The surface our nanobody covers lies on a bacterial polyketide cyclase, where a leucine-rich helix sits beside proline-bearing loops and a more polar stretch of strand.

Here is the target: MTYETRVRIEAPPERIWAVLADVAAWPRWTASMREVTPLSGAALAAGARVRIRQPRLPAAEWEVTRWAPGRGFTWVSRNPGLTVTADHLLDPAPDGATTLTLALRHRGPLAPVLRLLTGALTRRYLALEAAGLRRAAEQGPG

And here is the starting nanobody: QVQLVESGGGLVQPGRSLRLSCAASGYDEDKLFVAWYRQAPGKQRELVASIPQKKMTHYADSVKGRFTISRDNGKNTVYLQMNSLKPEDTAVYYCNVIGQQYWGQGTQVTVSS

A model of the two together, with the target as the first chain:
Amino acid sequence: MTYETRVRIEAPPERIWAVLADVAAWPRWTASMREVTPLSGAALAAGARVRIRQPRLPAAEWEVTRWAPGRGFTWVSRNPGLTVTADHLLDPAPDGATTLTLALRHRGPLAPVLRLLTGALTRRYLALEAAGLRRAAEQGPG
Amino acid sequence: QVQLVESGGGLVQPGRSLRLSCAASGYDEDKLFVAWYRQAPGKQRELVASIPQKKMTHYADSVKGRFTISRDNGKNTVYLQMNSLKPEDTAVYYCNVIGQQYWGQGTQVTVSS
Repeated sequence: MTYETRVRIEAPPERIWAVLADVAAWPRWTASMREVTPLSGAALAAGARVRIRQPRLPAAEWEVTRWAPGRGFTWVSRNPGLTVTADHLLDPAPDGATTLTLALRHRGPLAPVLRLLTGALTRRYLALEAAGLRRAAEQGPG
Repeated sequence: QVQLVESGGGLVQPGRSLRLSCAASGYDEDKLFVAWYRQAPGKQRELVASIPQKKMTHYADSVKGRFTISRDNGKNTVYLQMNSLKPEDTAVYYCNVIGQQYWGQGTQVTVSS
């Protein structure tokens, strides 16, 4: 099962990436995150691990599996019977704006259960993240 | 974060039964998504059985027909009834909220002649 949201952001991908790449600061602009803590040093890259706390969800460790500055990244949380993958994709538009795609997938024997029980929360959190990132990238530091 | 405590493990002969218990605190029991997991020496922790809500149960293929997961909401407890135990079932057994990466000490089950 895949959840996806797309948002047009009136900023170039480099500015959006600067906000996105500072993962420890995410709680300042999205209510979907309480804490985001890098566990593998300050600079993120493929293989880096991050602990994330979100409201109403258990804390989880995520591993970065793709890190493409200015273009997006992917991280994965692996549990017995359940793997969650989140993709963040930046597609520049000819007019200088950027299309942000956030996608989240549940895989494994527990995925249908989580979809039924947490699907609305998942959609809400993706929407909060997308809207918060758009505001932060378009308005700069407030 | 939910505190879960496993109990009921032990040493038994093949073909016998054990009943494991998982006691929960800090959560409303109607909203707990609990699963049993196990980890044999040198292997990764694996899903054994799950009982999210309203008896939507799932079992690993290796335990189907032998293991039964159930819930007693009046006691805030999830059980794993393990029948027809085999040496391959030897492991530390854990219960946890699905998706939580915080693990207790577990309870050892050893199936040996």

Numbering runs sequentially along each chain rather than by an antibody scheme. Every structure and outcome here is a computer prediction, unconfirmed by experiment. Each trial makes swaps in the current lead, the best binder so far.

## Trial 1

We begin with tryptophan in place of Phe33, which rests on target Leu117 from CDR1, and tyrosine in place of Ser50, which grazes target Leu110 from CDR2. The variant is predicted to bind far more weakly. No reliable pose emerges; perhaps one or both larger side chains crowd the helix.

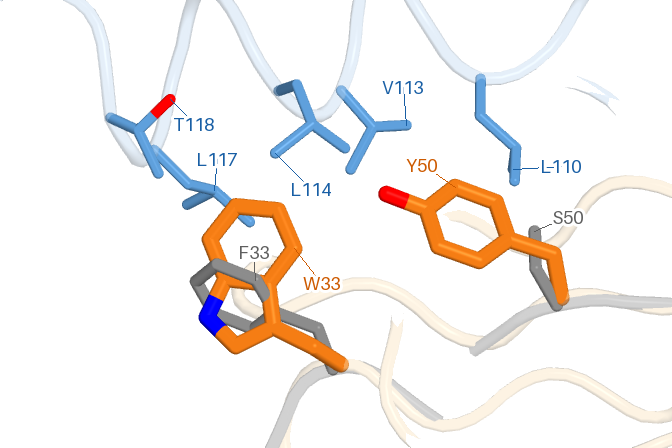
Tryptophan 33 and tyrosine 50, overlaid on the lead's pose near target Leu110 and Leu117, with old side chains gray, new ones orange and target residues blue. Here and below, any dashes link polar atoms that lie close in one sampled model; the text counts only contacts that most of the models share.

## Trial 2

Next comes threonine in place of both Ser50, beside target Leu110, and Pro52, which meets target Val113. This pair is predicted to bind much more weakly. Its placement is uncertain, and either added branching or the loss of proline's rigidity might disturb CDR2.

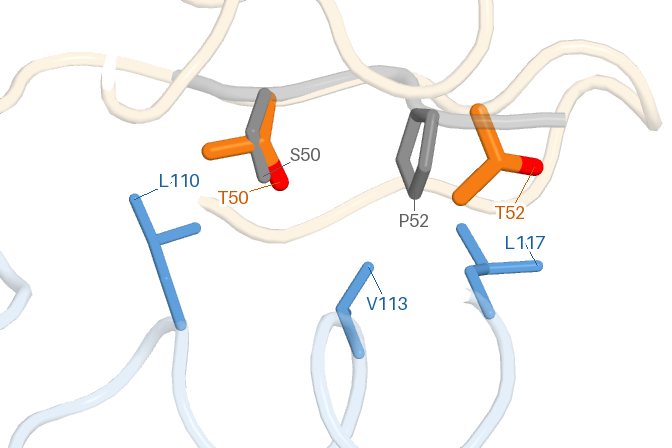
Threonines 50 and 52, overlaid on the lead's pose near target Leu110 and Val113.

## Trial 3

In CDR3, we have tryptophan in place of Ile98 and asparagine in place of Gln101. The isoleucine touches target Leu110 and Leu114; the glutamine hydrogen-bonds to the target's Ser77, Asn79 and Glu61 backbone. The result is predicted to bind far more weakly, with no dependable pose. Tryptophan may be too bulky, or asparagine too short for those bonds.

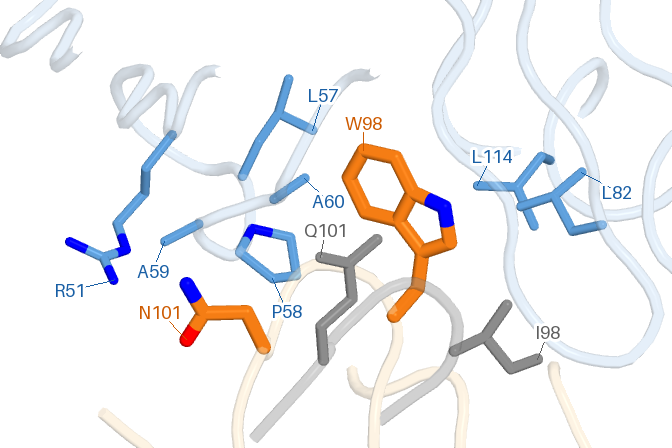
Tryptophan 98 and asparagine 101, overlaid on the lead's pose near target Ala60, Leu82 and Leu114.

## Trial 4

Now take tyrosine in place of Phe33 and leucine in place of Ile98, both facing the target's helical leucines. This design is predicted to bind much more weakly. It lacks a trustworthy pose, so a buried hydroxyl or altered branching are only possible explanations.

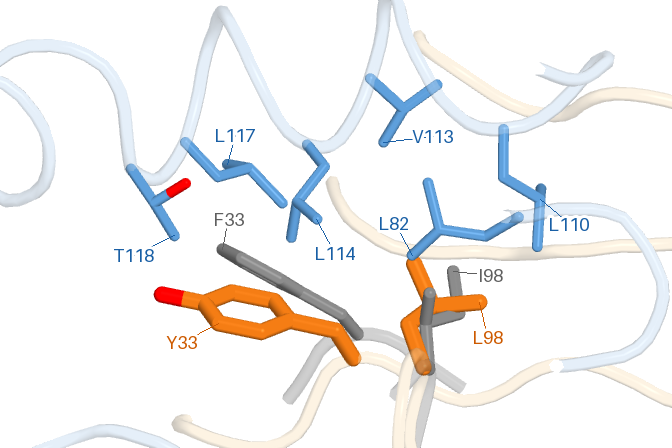
Tyrosine 33 and leucine 98 with target Leu110, Leu114 and Leu117.

## Trial 5

Here is methionine in place of Phe33, on target Leu117, with glutamate in place of Ser50, near target Leu110. The combination is predicted to bind far more weakly. No clear arrangement appears. Burying a charge beside leucine could be costly, though neither swap is isolated.

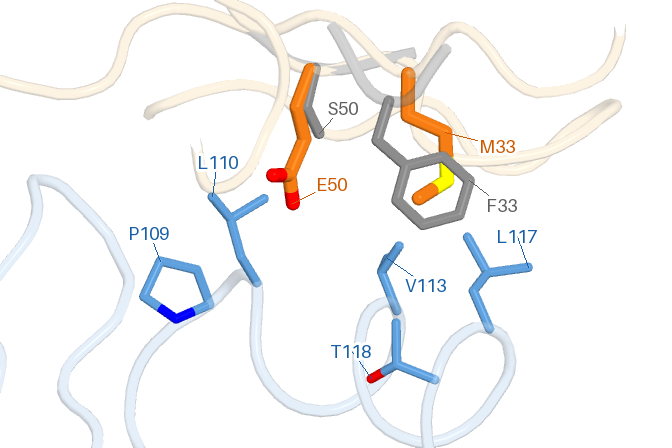
Methionine 33 and glutamate 50, overlaid on the lead's pose near target Leu110 and Leu117.

## Trial 6

Consider arginine in place of Phe33, against target Leu117, and isoleucine in place of Met56, which brushes target Leu116. This nanobody is predicted to bind much more weakly. Its pose is unresolved; a charge against the greasy helix is one plausible cause.

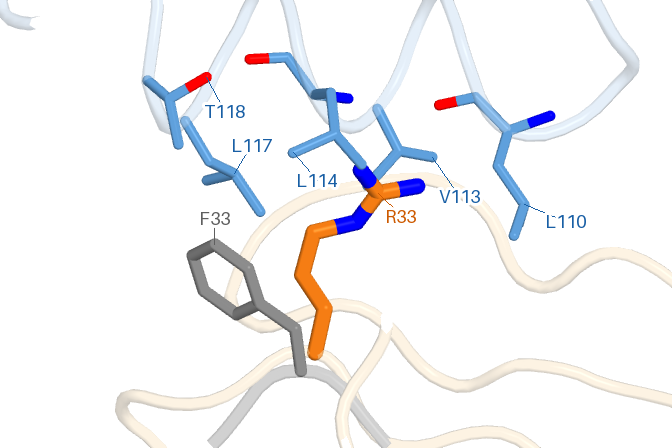
Arginine 33, overlaid on the lead's pose near target Leu114 and Leu117.

## Trial 7

This trial puts leucine in place of Pro52, on target Val113, and tyrosine in place of Gln101, which bonds to target Glu61, Ser77 and Asn79. It is predicted to bind about as tightly, so the starting design remains the current lead.

The leucine reaches target Leu117, while the tyrosine hydrogen-bonds to the target's Arg51 and, backbone to backbone, Ala59. New contacts apparently balance lost ones.

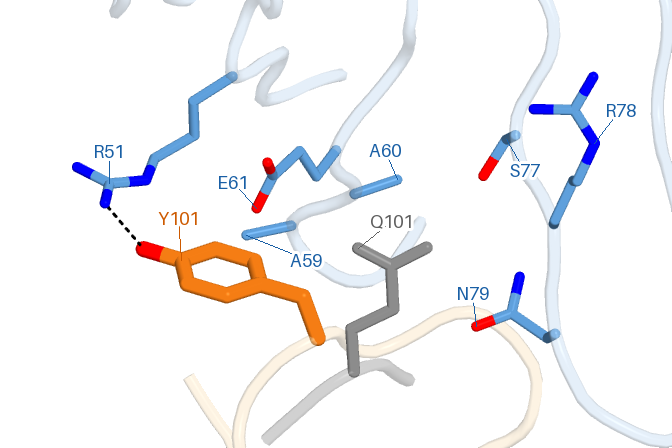
Tyrosine 101 with target Arg51, Ala59 and Glu61.

## Trial 8

Now a single swap: tyrosine in place of His58, a CDR2 residue lying against target Pro109. The variant is predicted to bind more tightly and becomes the current lead. Tyrosine keeps that contact, and binder Met56 gains target Pro112. The larger aromatic ring probably offers proline a better surface.

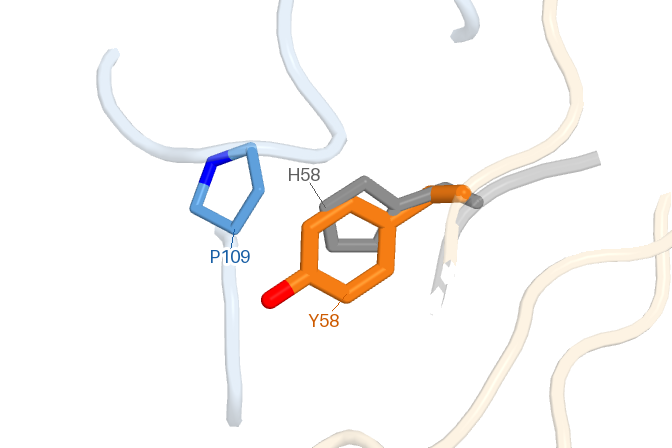
Tyrosine 58 with target Pro109.

## Trial 9

Next, methionine in place of Phe33, on target Leu117, accompanies phenylalanine in place of Gly99, which skims target Pro58, Ala59 and Asn79. The pair is predicted to bind far more weakly. There is no convincing pose; position 99 may lack room for a ring or need glycine's flexibility.

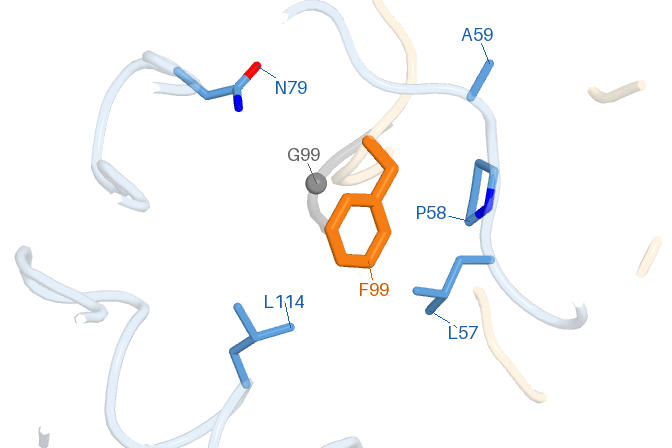
Phenylalanine 99 with target Pro58, Ala59 and Asn79.

## Trial 10

With glutamate in place of Gln53, we alter a faint CDR2 contact with target Leu116. This design is predicted to bind about equally well and is set aside. The glutamate finds no lasting partner, so its charge probably faces water.

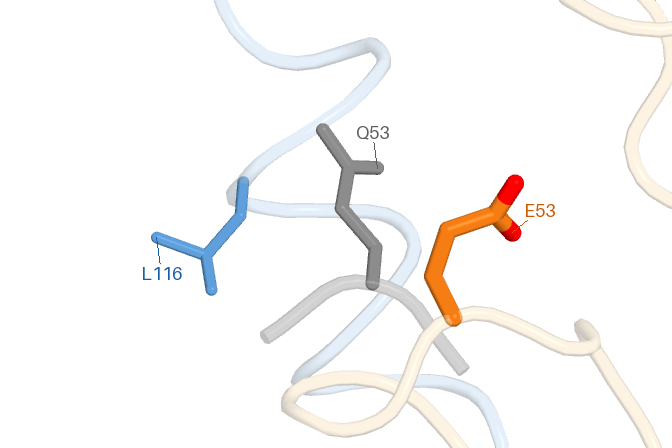
Glutamate 53 with target Leu116.

## Trial 11

Valine in place of Ile98 shortens a side chain touching target Leu110. Predicted binding is essentially unchanged, and the current lead stays. Valine holds the same contact, suggesting that isoleucine's extra carbon is dispensable.

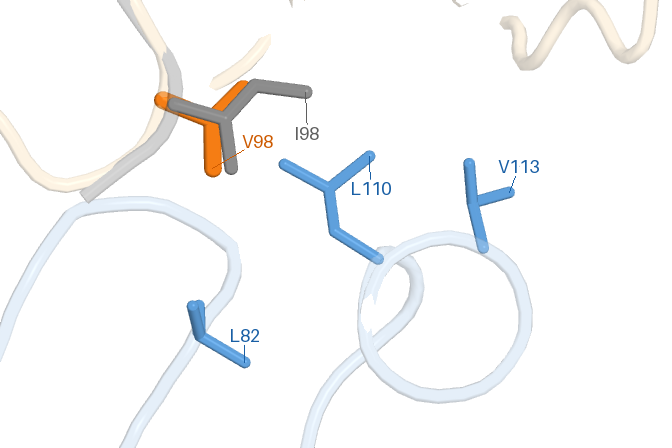
Valine 98 with target Leu82, Leu110 and Val113.

## Trial 12

Valine in place of Ile98, at target Leu110, now comes with glutamate in place of Gln100, which leans on target Pro58. The variant is predicted to bind more weakly. Since valine alone is neutral, suspicion falls on glutamate's charge. Both residues keep their partners, however, so the contacts offer no clear explanation.

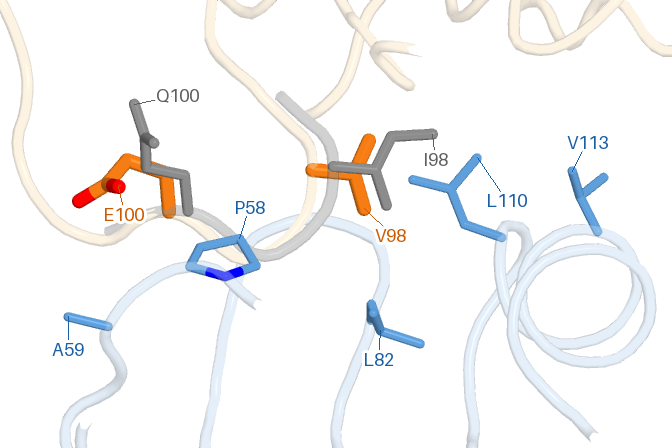
Valine 98 and glutamate 100 with target Pro58 and Leu110.

## Trial 13

Take methionine in place of Phe33, on target Leu117, and valine in place of Gln101, now hydrogen-bonded to target Glu61, Ser77, Arg78 and Asn79. This design is predicted to bind more tightly, and both swaps join the current lead.

Methionine spreads across target Leu114, Leu117 and Thr118. Valine gives up glutamine's bonds but lies along target Ala59, Ala60 and Glu61, forming a backbone hydrogen bond with Ala59. Binder Val97 and Tyr102 gain target Pro58 and Ala59, respectively. Broader packing and backbone pairing may both help, but we cannot divide the credit. Methionine's earlier losses now look more attributable to its companion swaps.

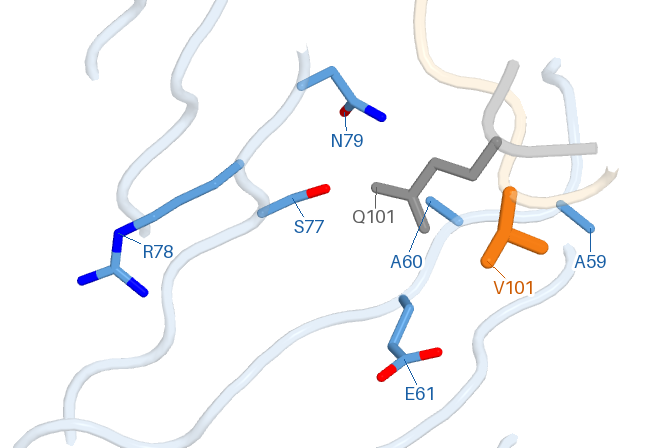
Valine 101 with target Ala59, Ala60 and Glu61.

## Trial 14

Next is leucine in place of Met33, which spans target Leu114, Leu117 and Thr118, plus valine in place of Ile98, on target Leu110. The pair is predicted to bind more tightly and is carried forward.

Leucine meets target Leu110, Leu114 and Leu117, valine adds target Leu82, and binder Lys54 reaches target Leu116 and Leu117. Valine's neutrality in an earlier lead hints that leucine's fit along the helix matters, though the two may cooperate.

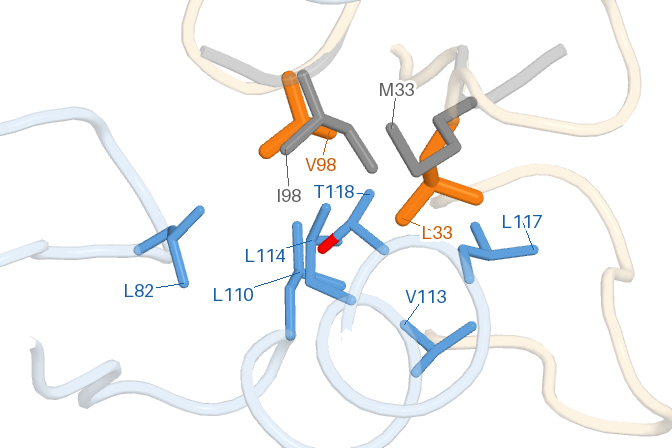
Leucine 33 and valine 98 with target Leu82, Leu110, Leu114 and Leu117.

## Trial 15

We now have glycine in place of Lys31, a CDR1 residue near the similarly charged target Arg56, and proline in place of Thr57, which has no stable target contact. The result is predicted to bind more weakly.

Glycine only grazes the helix, and proline stays out of contact. Binder Leu33 and Gln53 lose target Leu117, and binder Lys54 loses target Leu116. Either swap could have shifted the loops.

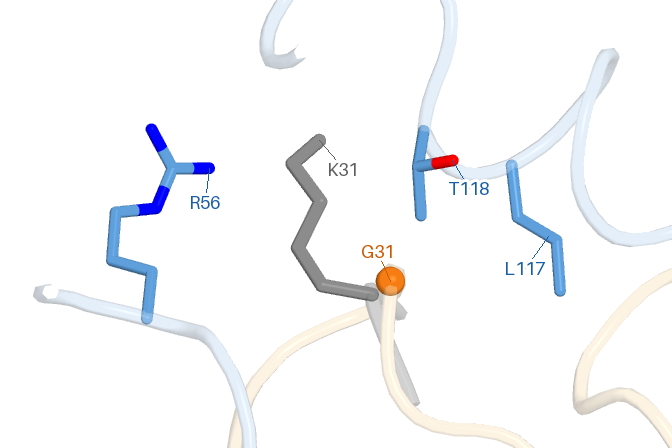
Glycine 31 with target Arg56, Leu117 and Thr118.

## Trial 16

Leucine in place of Lys31 changes only that neighbor of target Arg56. This variant is predicted to bind far more weakly. Leucine settles against the arginine, but the same contacts with target Leu116 and Leu117 disappear. Despite the apparent repulsion, lysine may help keep the loops seated on the helix.

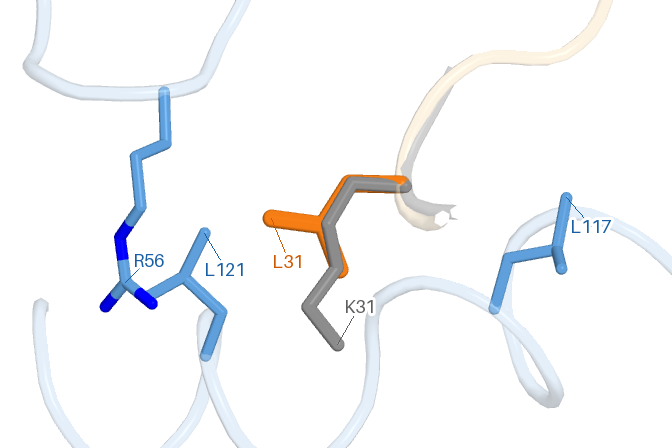
Leucine 31 with target Arg56, Leu117 and Leu121.

## Trial 17

Isoleucine in place of Ser50, beside target Leu110, comes with asparagine in place of Tyr102, which covers target Ala59 and hydrogen-bonds to target Arg51. The design is predicted to bind much more weakly. Without a reliable pose, crowding at 50 and losing tyrosine's reach are both plausible causes.

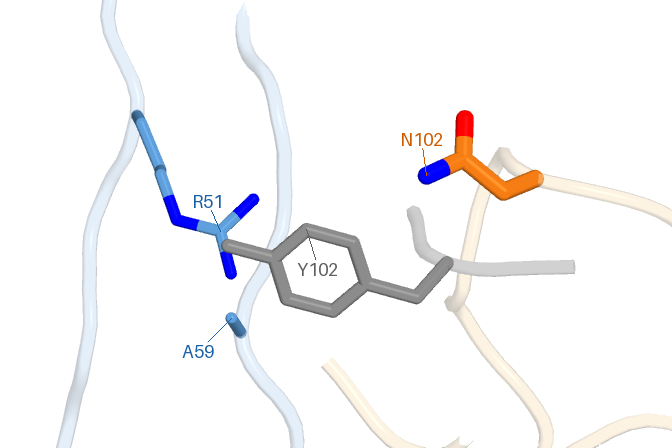
Asparagine 102 with target Arg51 and Ala59.

## Trial 18

Here we have arginine in place of Ser50, near target Leu110, and glutamate in place of Gly99, lightly touching target Pro58 through Ala60 and Asn79. This pair is predicted to bind far more weakly. No settled pose results; there may be little room for long, charged side chains.

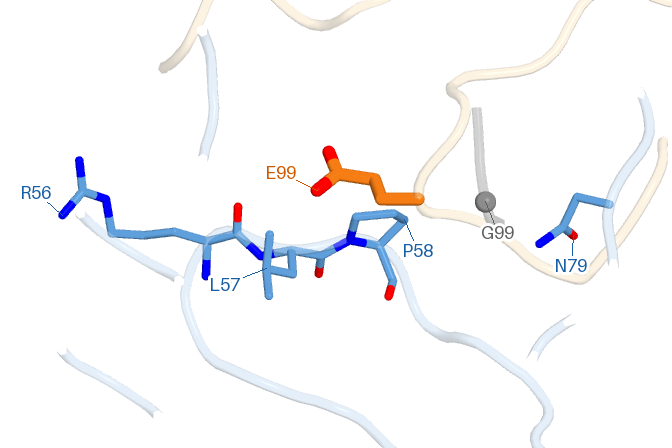
Glutamate 99, overlaid on the lead's pose near target Pro58 and Asn79.

## The design and its target

The best design comes from trial 14, carrying Leu33, Tyr58, Val98 and Val101, and is predicted to bind far more tightly than the start.

Its sequence is: QVQLVESGGGLVQPGRSLRLSCAASGYDEDKLLVAWYRQAPGKQRELVASIPQKKMTYYADSVKGRFTISRDNGKNTVYLQMNSLKPEDTAVYYCNVVGQVYWGQGTQVTVSS

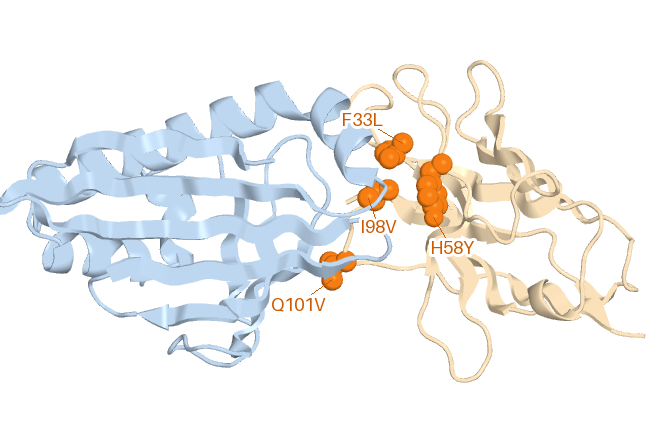
The whole final complex, with the target pale blue, the binder pale orange and the changed side chains as orange spheres.

So what does this target want? Along its helix, the predictions favor moderately sized hydrophobic side chains: leucine at binder position 33, and valine or isoleucine at 98. Tyrosine at 58 suits target Pro109 and is the one improvement shown in isolation. Binder Gln53, Lys54 and Met56 extend the helix coverage, while framework Tyr37 and Leu47 meet target Pro80 and Leu110.

Around target Ala59, the favored design pairs backbones through binder Val101, with binder Tyr102 bonding to target Arg51 and a neutral Gln100 resting on target Pro58.

The predictions discourage replacing binder Lys31 merely to remove a like charge. More tentatively, because those swaps come in pairs, they favor keeping the binder's small Ser50 and Gly99, and avoiding charge or larger rings at 33 and bulk at 98.